Fitting a minibinder to a Halobacillus DUF5082 protein

The starting design is a 63-residue helical minibinder that lays two helices against its target, a DUF5082 domain-containing protein from Halobacillus.

Target: MSLLLSILKQDRYQKERELAELQDCQRELANLQDELIQQQSRVGEPELSPNTWHGARANEFNGSREDMTDAYRDISKTQMNRAQDEVEQKIGQIRQQLGYLGHQIAAERRRMEEEEEGA

Starting design: MEELVEAARSIVRKLARTAENEEDFRVAEQLGSPLYMFMVFSGVSPEEAERVVDEALKEYKGQ

Predicted starting complex, target first:
């Protein structure tokens, strides 16, 4: 096996592993987002009301509770959607790289076969 | 709550581990902040939540 063919196959192997990890990550992000959106309504339930959150810092946290609800909504939807879009774009890039590597590997194999036949 | 922490760790670790450049790594860093907030909202100490994200980000091979 040529040195170039070895390098190309190792690079393909690495990209295939990265693709699998990103696809797992994409699934985990979707599952986590679903869970967080489902629990968003529970953040506003009576057991999470100001009466439940009474403590030494109740006055300090009144405005913070409303800000946290807005932040929760922004994170669970807007930021998570953005992250999923970024992961999807990276998956697409790796698929294109794998396609290119496949062509390079096939070309190198043909070159090696032609050299053997010419000998 | 333990499931949230494990999901957060897994997600950030995978993004950092597959990052090939600073732009890819920035995605992992940016997601770390909302996951940090989710852990704190769920009762995880801020120090522990930050440590979970920071340790996962160390998987970045471009260090």
């Amino acid at each position: 096996m040529s040195l170039l063919l070895s390098i190309l196959k190792q690079d393909r192997y690495q990209k295939e592993r990265e693709l699998a990890e990103l696809q797992d990550c994409q699934r985990e992000l979707a599952n986590l987002q679903d869970e967080l959106i489902q629990q968003q309504s529970r953040v506003g339930e009576p057991e999470l009301s100001p009466n439940t959150w009474h403590g030494a810092r109740a006055n300090e946290f009144n405005g913070s509770r409303e800000d946290m609800t807005d932040a929760y909504r922004d994170i669970s939807k807007t930021q998570m959607n953005r992250a999923q879009d970024e992961v999807e774009q990276k998956i697409g890039q790796i698929r294109q790289q794998l396609g290119y590597l496949g062509h390079q590997i096939a070309a190198e194999r043909r070159r090696m076969e032609e050299e053997e036949e010419g000998a | 709550m333990e499931e949230l922490v494990e999901a957060a760790r897994s997600i950030v670790r995978k993004l950092a581990r597959t990052a090939e450049n600073e732009e890819d790594f920035r995605v992992a860093e940016q997601l770390g902040s909302p996951l940090y907030m989710f852990m704190v909202f769920s009762g995880v100490s801020p120090e522990e939540a930050e440590r979970v994200v920071d340790e996962a980000l160390k998987e970045y091979k471009g260090q």

On the binder's first helix, I11 sits among the target's C25, E28, L29 and L32, while K14 and R17 form salt bridges with target E28 and E21. The second helix runs from binder D24, paired with target K90, to F38 and F41, which rest on a largely hydrophobic patch. All structures and outcomes here come from computation, with nothing measured. Each mutant is compared with the parent sequence, the best design up to that point, and swaps always refer to the binder.

The mutant with I11M, K14Y and D24E ranks far lower. It has no reliable pose, so its new contacts are unknown. Tyrosine cannot keep K14's salt bridge to target E28, methionine puts a more flexible chain against target C25 and L29, and glutamate lengthens the acid facing target K90. Any of these could contribute.

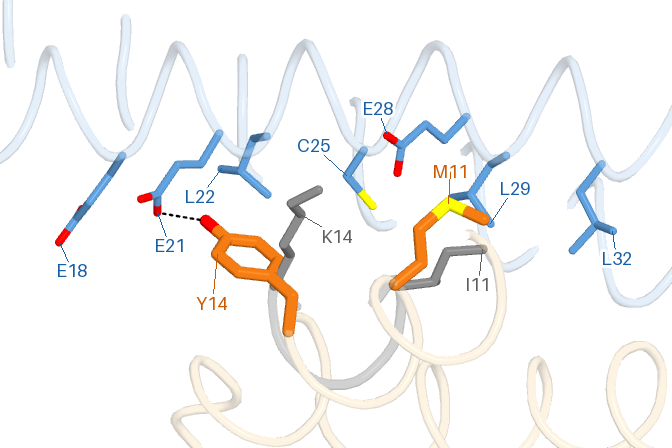
I11M and K14Y near target C25, E28 and L29, with old side chains gray, new ones orange and target residues blue. Throughout, dashed lines are the polar contacts of just the one model drawn; only those that persist from model to model count as bonds in the text.

Pairing I11A with F41Y is predicted to be strongly deleterious, and again the binder cannot be placed with confidence. Alanine removes most of a side chain that touched target C25, E28, L29 and L32, probably leaving a gap. Tyrosine adds a polar hydroxyl to the ring that lay against target M68 and Y72.

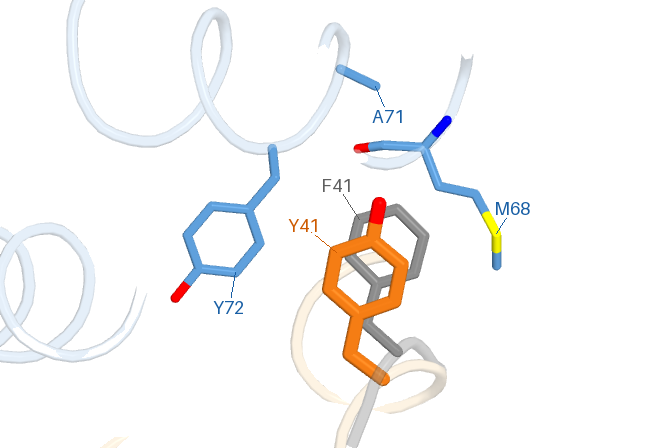
F41Y beside target M68, A71 and Y72, with the mutant laid onto the earlier design's pose.

With just K14Y and D24E, predicted binding is still much weaker and the pose uncertain, so the earlier drop does not require I11M. Since D24E keeps its charge, losing the lysine that paired with target E28 is the likelier cause, though the two swaps remain unseparated.

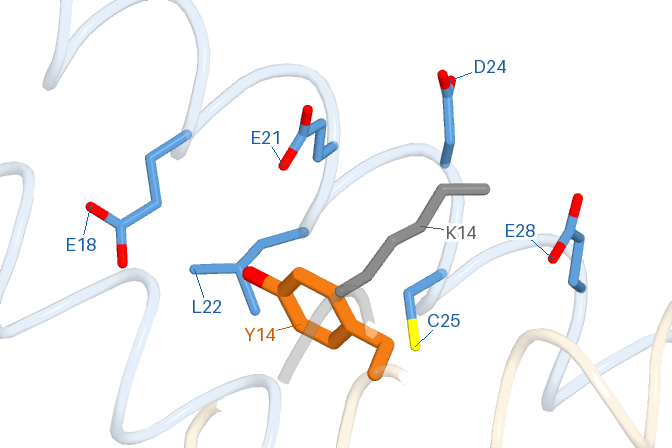
K14Y near target E21, D24, C25 and E28.

R17F, L31F and F38Y together are predicted to impair binding severely. No dependable pose emerges. Phenylalanine gives up R17's salt bridge to target E21, a second ring may crowd the spot L31 held against target L29 and A83, and F38 gains a hydroxyl near target L36 and I75.

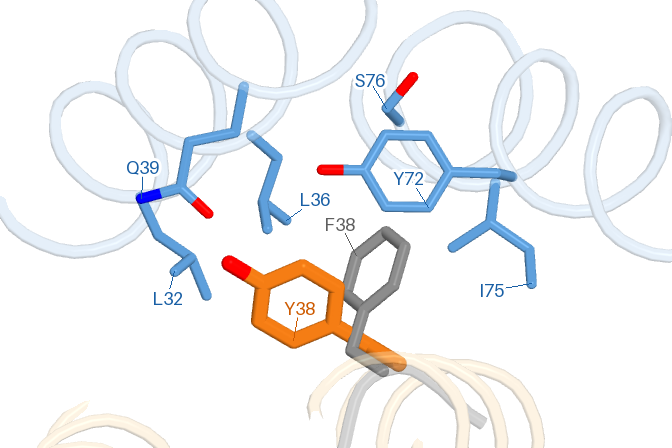
F38Y among target L36, I75 and S76, with the mutant laid onto the earlier design's pose.

The combination of R17D and L35W is predicted to be highly damaging, leaving the binder's placement unresolved. Aspartate brings a negative charge to the position that paired with target E21, plausibly turning attraction into repulsion. L35 only grazed target L32, and there may be no room for tryptophan.

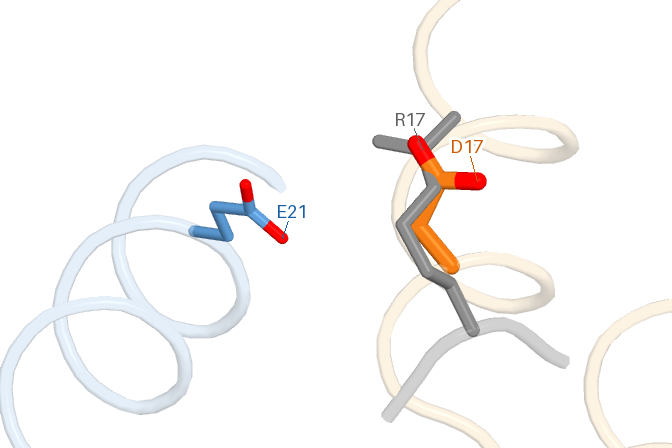
R17D beside target E21.

A mutant carrying L15A, E20S and F38Y ranks lower. On the first helix, alanine hardly reaches target C25, where L15 made contact. In the following loop, serine drops E20's salt bridges to target K15 and K90, along with its uncomfortable closeness to target E18. Y38 keeps target L36 but trades I75 and S76 for L32 and a hydrogen bond to E35. The gains apparently do not cover the losses.

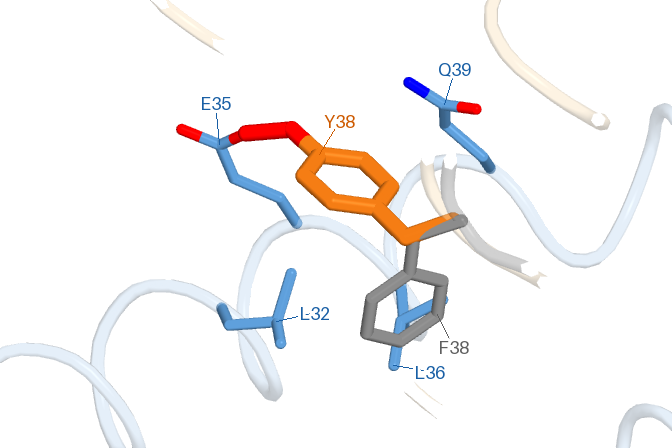
F38Y near target L32, E35 and L36, with the old binder laid onto the new pose.

For L15I with E20Q, predicted binding is weaker. I15 still touches target C25, and Q20 hydrogen-bonds to target K90 in place of the two salt bridges. Elsewhere, binder I11 loses target L32 and F41 loses target M68, although other contacts appear. Removing the negative charge near target E18 does not seem sufficient to help.

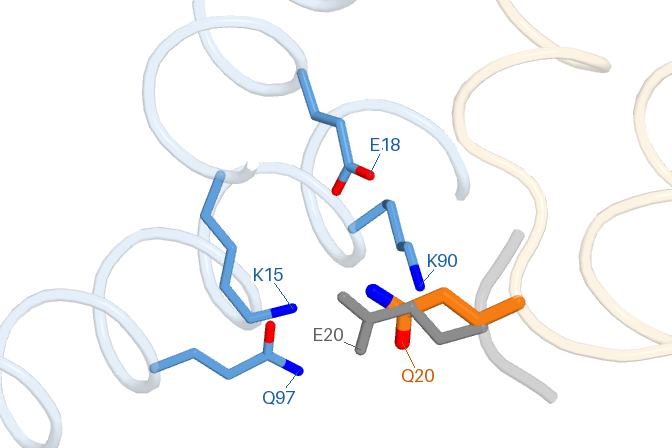
E20Q among target K15, E18 and K90.

Combining K14Y, T18V and L31V is predicted to be very damaging and yields no trustworthy pose. The salt bridge to target E28 is forfeited again. Valine also removes T18's hydroxyl beside target E18 and L22, and shortens the side chain at 31. Suspicion of K14Y grows, but its partners could matter too.

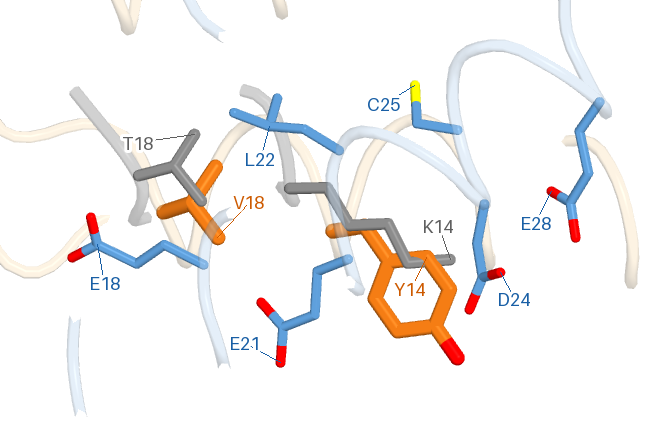
K14Y and T18V near target E18, L22, C25 and E28.

A7E plus I11L is predicted to impair binding. With the pose in doubt, only the old contacts offer clues. A7 lay against target L32, a hydrophobic neighbour poorly suited to glutamate. Leucine matches isoleucine in size but branches differently, which may alter the fit against target C25 and L29.

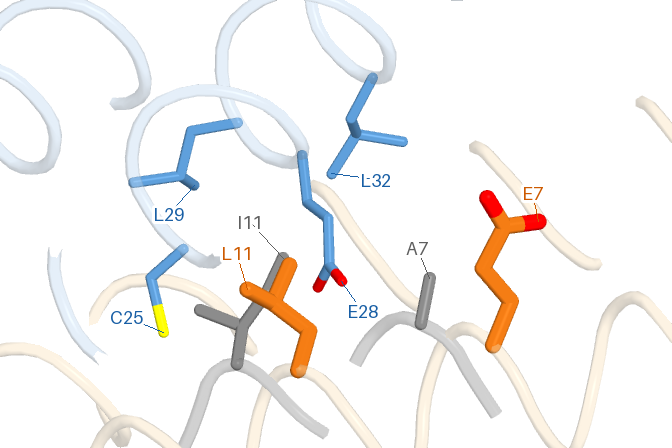
I11L and A7E near target C25, E28, L29 and L32.

E20H with F41W is predicted to be beneficial, and this mutant becomes the parent sequence. H20 gives up the salt bridges but rests against target E18 and hydrogen-bonds to it, replacing a like-charge encounter. At the end of the second helix, W41 keeps target Y72 and exchanges M68 for L48 and W53. Its broad ring probably suits these hydrophobic and aromatic neighbours, though either swap could be driving the gain.

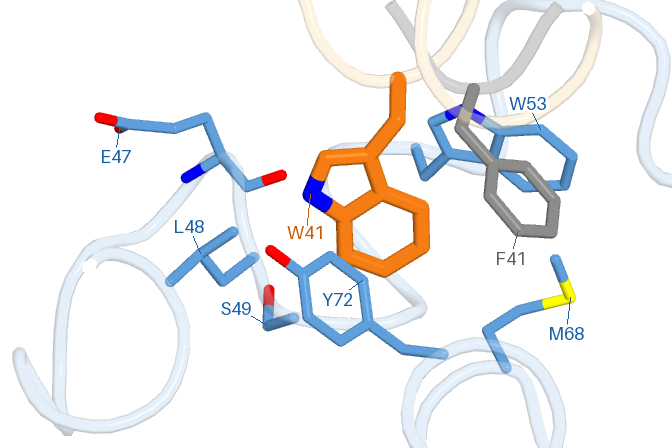
F41W among target L48, W53, M68 and Y72.

Adding V27I and L31A ranks higher, so both are carried forward. I27 touches target E86 as valine did, while A31 leaves target L29 and only brushes A83. Meanwhile binder K14 gains target E21, and P34 gains target M80. A smaller residue at 31 may let the helices settle more closely, but the local contacts alone do not explain the improvement.

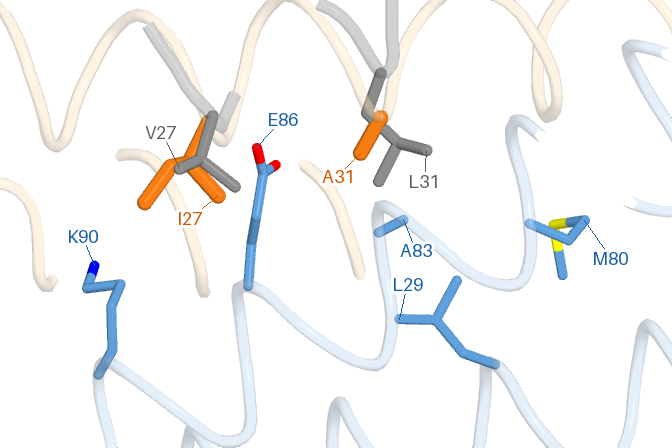
L31A and V27I near target L29, A83 and E86.

On this parent sequence, F38L with W41M is predicted to be strongly deleterious. L38 holds target L36 and picks up L32, but lets go of I75 and M80. M41 keeps target L48 and Y72 and reaches W53, while losing P46 and I75. Both replacements are hydrophobic, which suggests that this patch also needs the size and shape of aromatic rings.

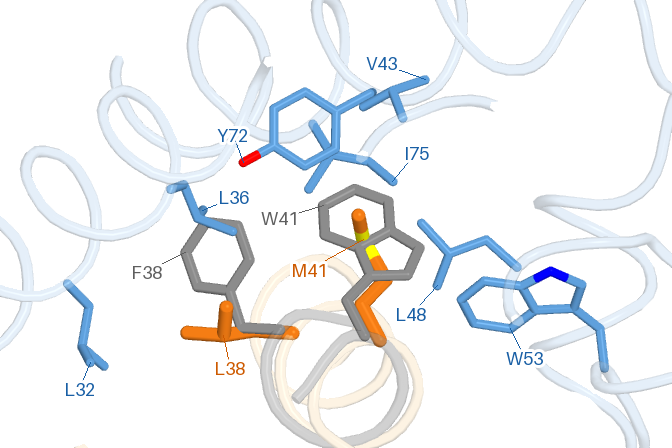
W41M and F38L among target L36, L48, W53, Y72 and I75.

The I11R and S33F mutant ranks far lower. Its pose shifts, and R11 retains only target E28, abandoning C25 and L29. Binder S10 also loses its hydrogen bond to target E28. On the second helix, F33 finds target I75, whereas serine had little contact. Arginine may look attractive beside an acid, but position 11 seems to need nonpolar packing.

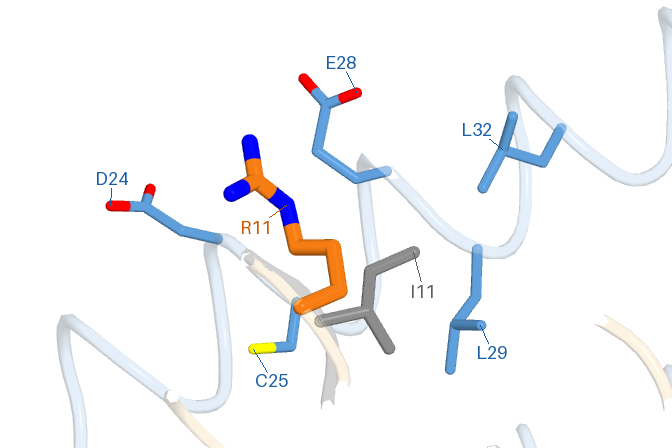
I11R near target C25, E28 and L29.

With S10D, R17L and F38P, predicted binding is far weaker. D10 replaces a hydrogen bond to target E28 with a like-charge encounter, and L17 touches target E21 without a salt bridge. P38 keeps target L36 and I75 but loses M80, and proline tends to disrupt helices. The binder moves, and its W41 loses target L48. Each swap is a plausible liability.

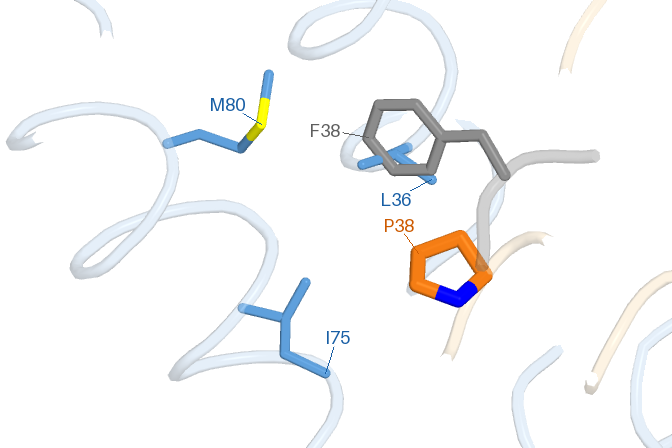
F38P beside target L36, I75 and M80.

A7F, R17V and E50L are together predicted to impair binding sharply, with no convincing pose. A large ring may not fit where A7 met target L32. Valine cannot form R17's salt bridge to target E21, and leucine, on the third helix, cannot keep E50's hydrogen bond to the backbone of target A56.

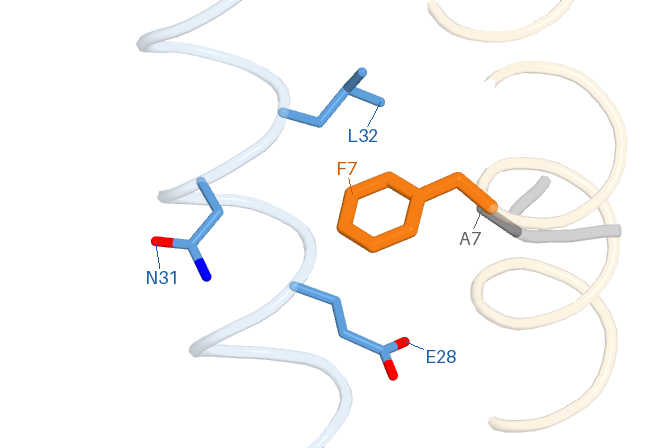
A7F near target E28, N31 and L32.

The set E3H, P34I and E50Q is predicted to be advantageous and enters the parent sequence. H3 hydrogen-bonds to target E35, where glutamate had no stable contact. I34 meets target Q79 and M80 just as proline did, but may make a more regular helix. Q50 loses the hydrogen bond to target A56, so that bond appears dispensable. The credit cannot be divided among the three.

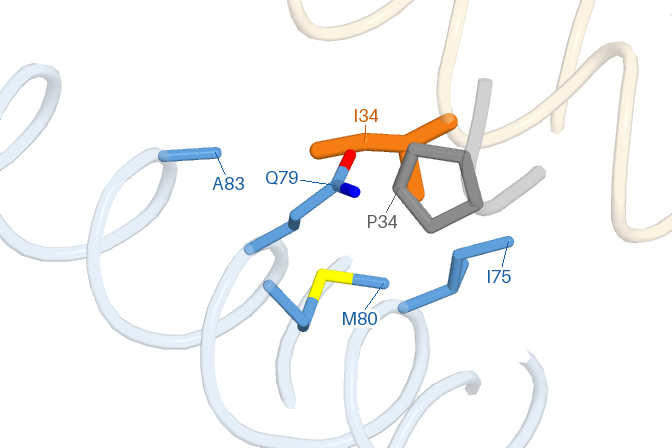
P34I among target I75, Q79, M80 and A83.

Swapping in F38L and Y60R ranks much lower. F38 nestled among target L36, I75, S76 and M80, whereas leucine only skims L32 and L36. Binder K14 also loses target D24. Position 60 makes no lasting target contact either way, so the missing ring is the likeliest explanation, although Y60R could affect the binder's own fold.

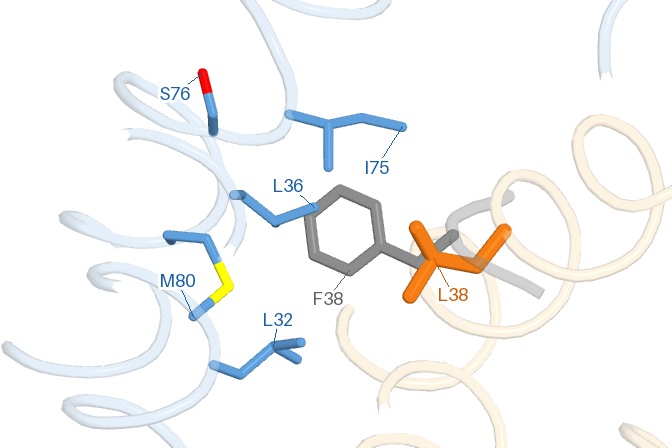
F38L among target L32, L36, I75, S76 and M80.

The best design overall carries E3H, E20H, V27I, L31A, P34I, F41W and E50Q. It ranks far higher than the start, and its interface is predicted with confidence.

Final design: MEHLVEAARSIVRKLARTAHNEEDFRIAEQAGSILYMFMVWSGVSPEEAQRVVDEALKEYKGQ

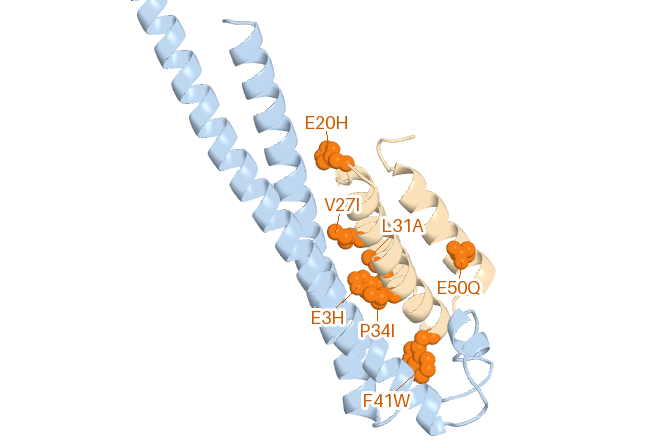
The final complex, with the target pale blue, the binder pale orange and side chains that differ from the start as orange spheres.

Because swaps came in groups, the lessons for single positions are inferences. The predictions favor a binder with firm hydrophobic anchors: isoleucine at 11 against target C25 and L29, phenylalanine at 38 against target L36, I75 and M80, and tryptophan at 41 against target W53 and Y72. Between these, the favored design has isoleucine at 27 and 34 and a small alanine at 31.

Along the target's acidic stretch, the predictions favor positive charges and hydrogen-bond donors: binder K14 and S10 for target E28, R17 for target E21, and histidines at 3 and 20 for target E35 and E18. Binder D24 supplies the opposite charge for target K90. They argue against placing acids beside the target's glutamates, giving up the salt bridges at 14 and 17, shrinking or charging position 11, and replacing the rings at 38 and 41 with smaller side chains.